# Binding a strand edge and a helix on an acyl-CoA thioesterase

An exposed β-strand offers backbone hydrogen bonds, but a partner must also accommodate the side chains around them. On this acyl-CoA thioesterase from Actinomycetota, those include lysines, a glutamate and aromatic rings, with a helix alongside. A binder must therefore handle charged and nonpolar surfaces close together.

Target sequence: MADRYRHSLRIRYGECDMQGIVFNANYLAYVDDAVDTWVRECLGHFEDYGFDFMLKKATFEWQGPATFGDTLDLDLAVDRWGSSSFDVGIEGTAAGRPLFTATIVYVSVVLKKNTPTPVPASVREALSH

Starting minibinder, 79 residues: SNIKIEIELEEEGDKAYLKVSLGDEEERKELDEKEKAKALEFGISDAFHMLESALEEGDLDEKEVKKLKKEAIKKVLSQ

All structures and outcomes here are computed predictions, and none reflects a measured affinity.

Initially, binder I3, I5, I7 and L9 form backbone hydrogen bonds with target W62, F60, A58 and K56, respectively. The binder's second helix sets I44 and F48 against that strand, while its E52 and E56 reach the region around target N24. Each candidate changes binder residues in the running best, beginning with this design.

## I to E at position 3, E to K at position 6, F to N at position 48, E to R at position 56

Predicted binding is far weaker, and no reliable complex emerges. Binder E6 originally forms a salt bridge with target K57, while binder F48 rests against target L28, A58 and F60. Charge repulsion and lost nonpolar surface are plausible causes, though the four changes cannot be separated.

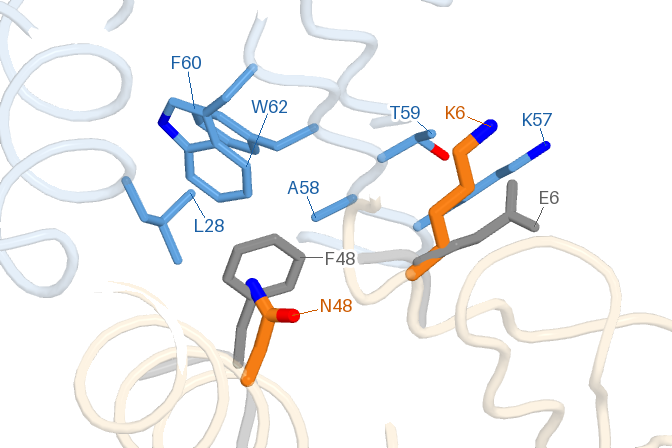
F to N at position 48 and E to K at position 6, overlaid on the earlier pose near target L28, K57 and F60, with old side chains gray, new ones orange and target residues blue. Dashes in these pictures mark polar contacts in a single prediction; the text goes by what most predictions agree on, which may be fewer bonds.

## N to Y at position 2, E to Q at position 56

This candidate ranks better and becomes the running best. Binder position 2 gives up its hydrogen bond to target E61, and Q56 still touches target F23 but loses the bonds to the N24 and A25 backbone. Elsewhere, binder L40, H49 and E52 gain contacts with target M54, N26 and Y27, respectively. This exchange does not clearly explain the improvement.

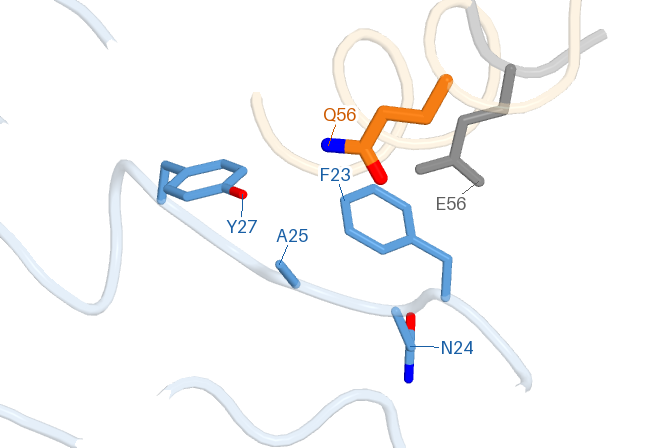
E to Q at position 56, beside target F23, N24 and A25.

## Y to L at position 2, I to E at position 7

Predicted affinity falls sharply, leaving the binder without a dependable placement. Binder Y2 has no lasting contact to lose, whereas I7 pairs with the backbone of target A58. Glutamate retains those backbone groups, so its charge may instead unsettle the strand's surroundings.

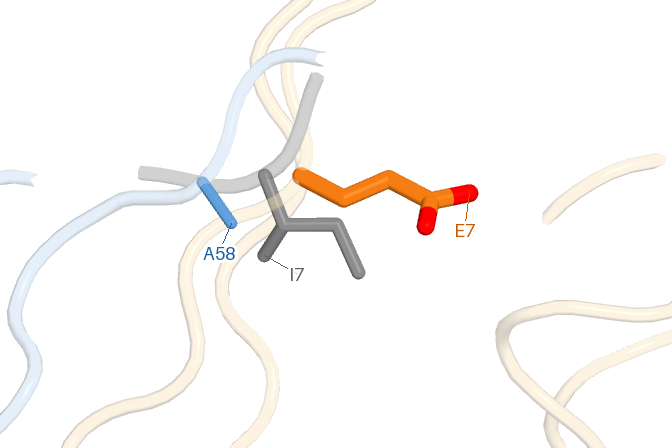
I to E at position 7, opposite target A58.

## I to S at position 5, I to V at position 7

Together these changes are expected to hurt greatly, and the docking becomes uncertain. The original isoleucines pair with target F60 and A58 through their backbones. Smaller side chains might support the binder strand less well, but the contacts do not establish this.

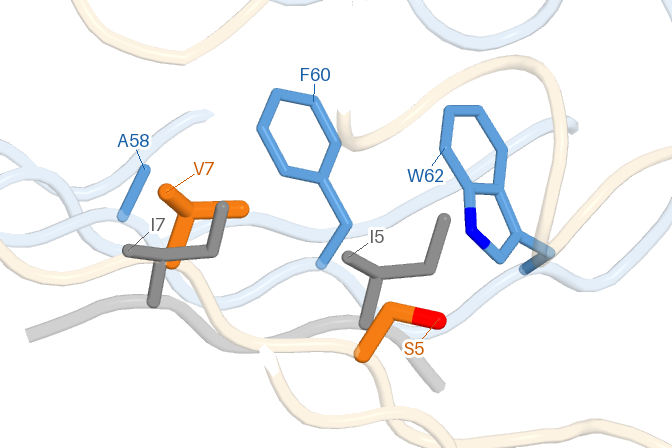
I to S at position 5 and I to V at position 7, near target A58, F60 and W62.

## Y to N at position 2, L to F at position 40

The candidate ranks far worse. Binder L40 touches target M54, whereas F40 meets target L28 and L55 through K57 in a shifted pose. Binder F48 loses target L28, and the restored N2 only grazes target W62. The larger residue at position 40 may be displacing useful helix packing.

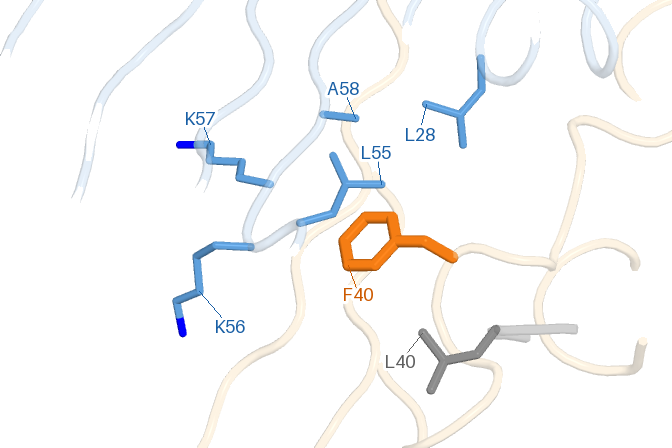
L to F at position 40, with the old binder overlaid on the new pose near target L28, L55, K56 and K57.

## E to I at position 6, I to V at position 7, F to V at position 48, E to K at position 52

These changes are expected to reduce affinity substantially, with no convincing bound arrangement. Isoleucine cannot replace the salt bridge from binder E6 to target K57, and valine offers less surface than binder F48 to target L28 and F60. Either loss could contribute.

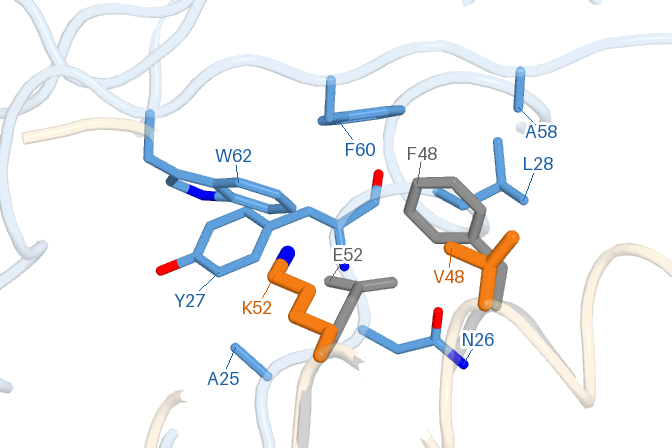
E to K at position 52 and F to V at position 48, overlaid on the earlier pose near target Y27, L28 and F60.

## E to A at position 6, E to M at position 8

Predicted binding is much weaker, and the complex cannot be placed reliably. Both binder glutamates lie against target K57 in the running best, and E6 also hydrogen bonds to target T59. Neutral replacements probably sacrifice a useful charge match.

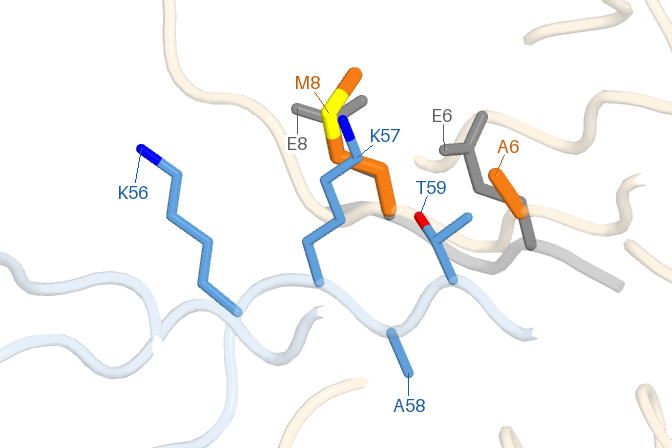
E to A at position 6 and E to M at position 8, near target K57 and T59.

## Y to N at position 2, L to K at position 40, H to F at position 49, E to L at position 52

Predicted affinity falls steeply. Binder position 49 loses its hydrogen bond to target N26, and position 52 loses those to the backbone of target Y27 and L28. Both new residues touch target A25, while binder K40 contacts target P116 in place of M54, and binder N2 meets target E61 and W62. The new packing apparently fails to compensate.

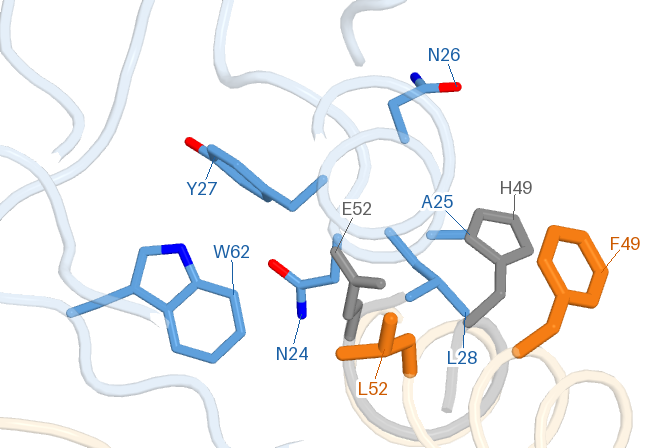
E to L at position 52 and H to F at position 49, near target N24 through L28.

## L to K at position 40, E to G at position 52

The ranking is essentially unchanged, so neither change is kept. Binder K40 only brushes target M54, and G52 scarcely reaches target N24 and A25. Gains elsewhere, including binder I3 against target W62, may offset the losses. The hydrogen bonds of binder E52 seem dispensable here.

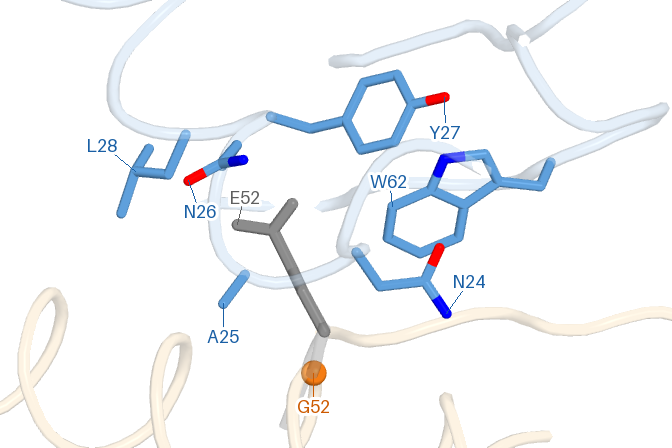
E to G at position 52, near target N24 through L28.

## E to D at position 8, E to L at position 52

This pair ranks worse. Binder D8 gains salt bridges with target K56 and K57, while L52 trades hydrogen bonds for packing against target N24, A25 and W62. Leucine may cover polar groups without satisfying them, a cost that tiny glycine could avoid.

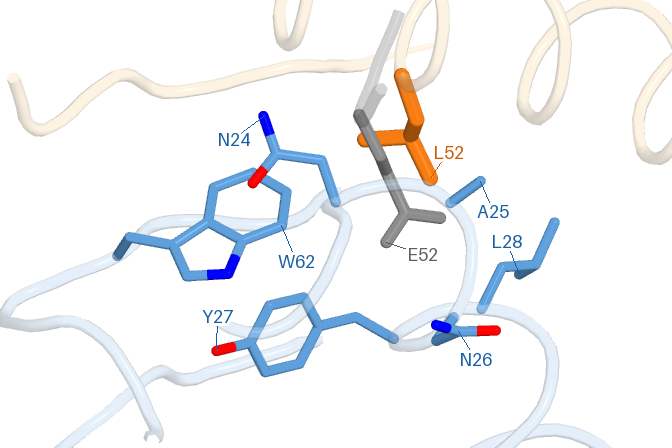
E to L at position 52, beside target N24, A25 and W62.

## K to W at position 4, E to W at position 8

Predicted binding is far weaker, with no trustworthy pose. Binder K4 and E8 ordinarily lie against target T59 and K57, respectively. Two bulky rings may crowd the paired strands, and a negative charge near the target lysine also disappears.

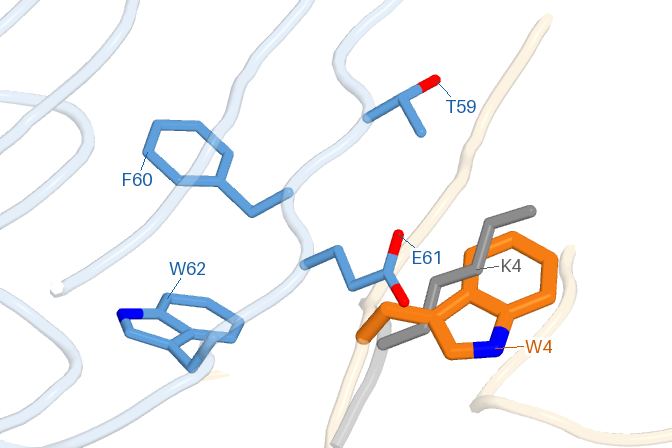
K to W at position 4, near target T59 through W62.

## I to F at position 44, F to W at position 48

Predicted affinity holds about level, and the running best stays. Binder F44 spans target L55 through K57, while W48 retains target L28, A58 and F60 and adds T59. This region appears to accept larger aromatic residues without rewarding them.

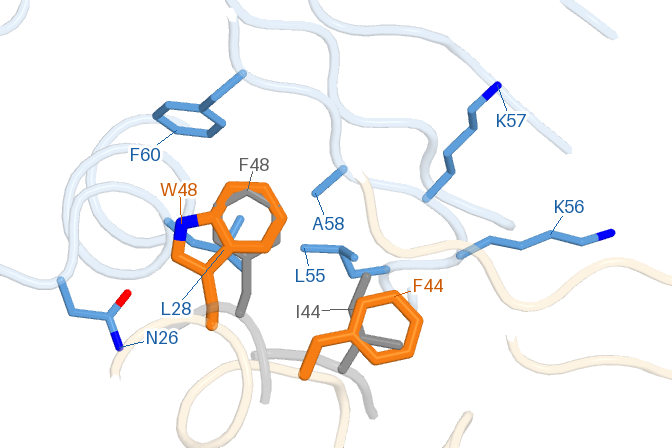
F to W at position 48 and I to F at position 44, near target L28, L55 and F60.

## I to F at position 5, E to K at position 6, L to D at position 40, I to N at position 44

The combination is expected to hurt badly and yields no credible complex. Binder K6 could repel target K57, while D40 and N44 put polar groups where nonpolar ones meet target M54 and L55. No single change can be blamed.

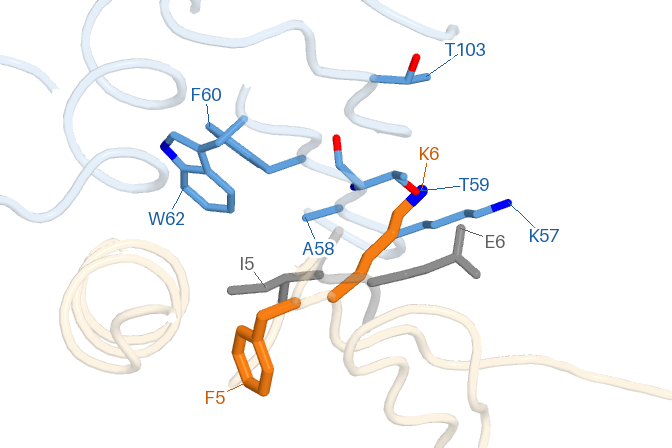
E to K at position 6 and I to F at position 5, overlaid on the earlier pose near target K57, T59 and F60.

## I to S at position 5, E to L at position 52

Here predicted binding is weaker. Binder S5 preserves the backbone bond to target F60, but L52 again replaces hydrogen bonds with packing on target N24 and A25. The recurrence suggests that leucine suits this polar spot poorly, although it is not tested alone.

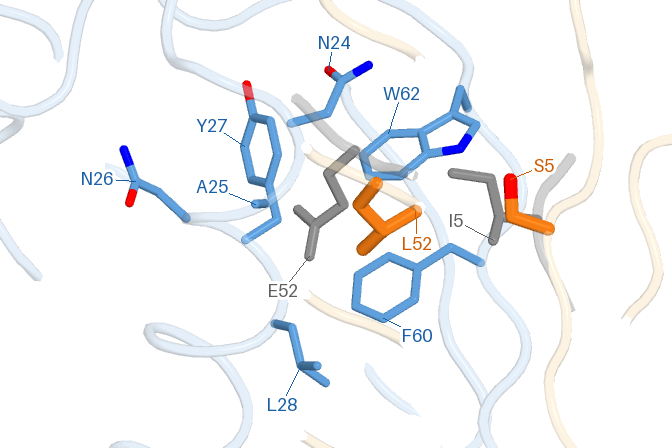
E to L at position 52 and I to S at position 5, near target N24, A25 and F60.

## Y to I at position 2, L to E at position 40, E to N at position 41, S to F at position 45

These changes are expected to enhance affinity, and all four enter the running best. Where binder S45 hardly reaches the target, F45 lies against target L28, A29 and D32. Binder E40 keeps contact with target M54 and forms a salt bridge with target K56, as binder E11 now does too. Binder I2 and N41 make no persistent contact. Fuller packing and charge pairing are plausible contributors, though neither is isolated.

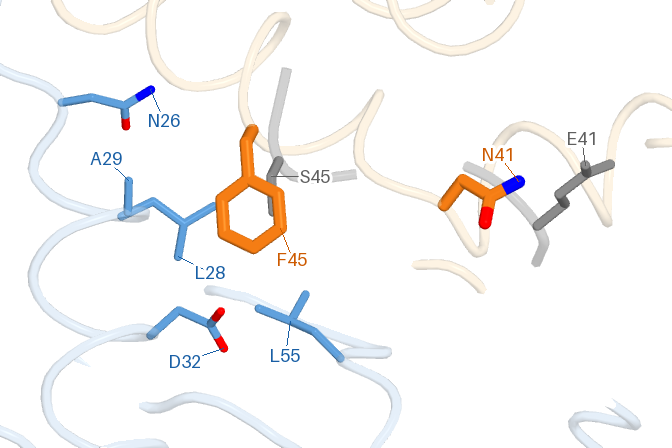
S to F at position 45 and E to N at position 41, with target L28, A29 and D32.

## E to R at position 6, F to Y at position 48

Against the new running best, this candidate ranks far worse. The binder adopts a different pose, with R6 forming a salt bridge to target E61 instead of K57. Binder Y48 leaves target L28 and F60 for W62 and A66, hydrogen bonding to the target backbone at G64 and A66. The reversed charge and added hydroxyl may favor a poorer arrangement.

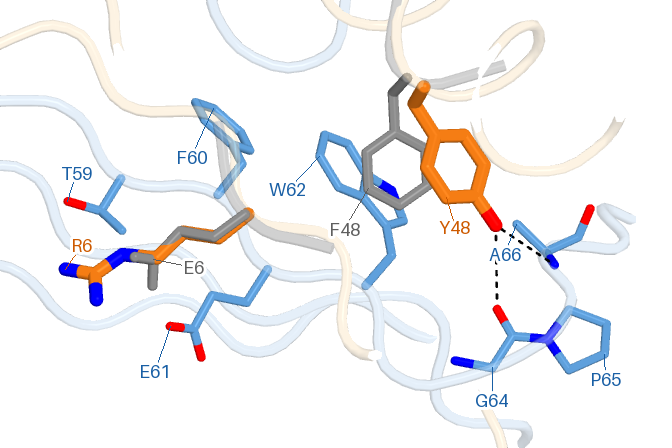
E to R at position 6 and F to Y at position 48, with the old binder overlaid on the new pose near target E61, W62 and A66.

## I to S at position 5, D to T at position 32

Predicted affinity falls a long way, and no pose is well supported. Binder I5 pairs with the backbone of target F60, while the binder's own D32 sits in a loop without steady target contact. These contacts leave the drop unexplained.

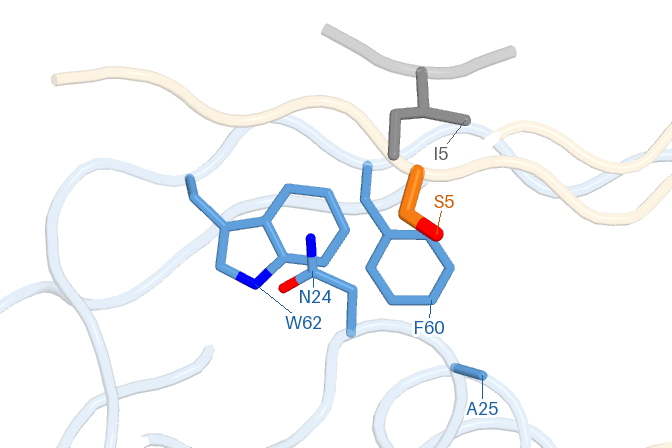
I to S at position 5, near target N24, A25, F60 and W62.

## I to S at position 5, S to K at position 21

This candidate ranks much worse, with an unresolved binding geometry. Binder S21 lies on the second strand and has no regular target partner. Changing it together with the strand that pairs with target F60 might disturb the binder's sheet, but that is conjecture.

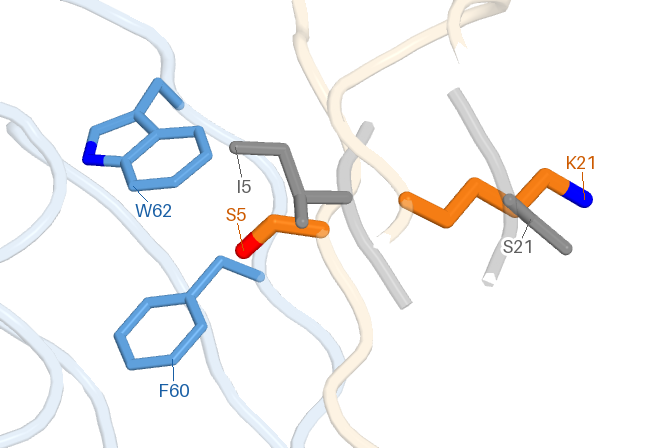
I to S at position 5, beside target F60 and W62.

## I to S at position 5, K to R at position 69

The pair is expected to help, and both changes are kept. Binder S5 maintains its backbone bond to target F60, while R69, on the third helix, makes no stable target contact. Binder F48 gains target A25 and W62, perhaps using room freed by serine. Since serine also appears in several poorer candidates, it cannot take the credit alone.

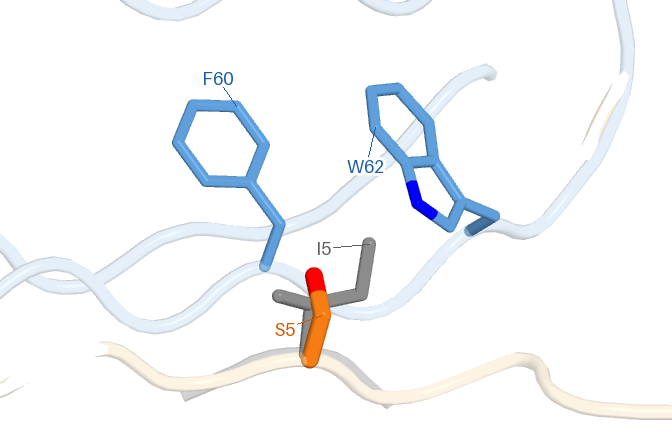
I to S at position 5, with target F60 and W62.

## The resulting design

The last candidate is the overall best: SIIKSEIELEEEGDKAYLKVSLGDEEERKELDEKEKAKAENFGIFDAFHMLESALQEGDLDEKEVKKLRKEAIKKVLSQ

It carries I2, S5, E40, N41, F45, Q56 and R69, ranks far better than the start, and has a confidently predicted interface.

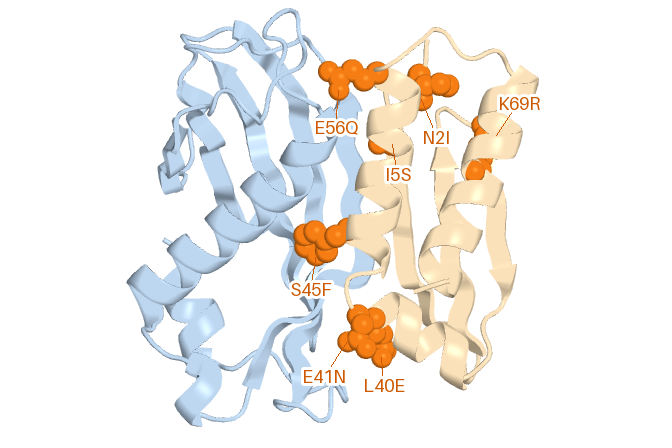
The final complex, with the target pale blue, the binder pale orange and side chains that differ from the start as orange spheres.

## What this target wants from a binder

The predictions favor a strand whose positions 3, 5, 7 and 9 pair with the target backbone from W62 to K56. They also favor acidic side chains near the target's lysines: binder E6 and E8 at target K57, and binder E11 and E40 at target K56. Every candidate that replaces binder E6 or I7 ranks far worse, although each carries other changes.

On the second helix, the predictions favor a nonpolar residue at position 44 against target L55, and aromatic rings at 45 and 48 around target L28 and F60. Tryptophan is tolerated at 48, whereas asparagine, valine and tyrosine occur only in much poorer candidates. Farther along, polar binder E52 and Q56 hydrogen bond to target W62 and the backbone around target N24, respectively.

The patterns to avoid, all inferred from combined changes, are positive charge at binder position 6, paired tryptophans at 4 and 8, phenylalanine at 40 and leucine at 52. Serine at position 5 calls for caution, since the predictions favor it in only one combination.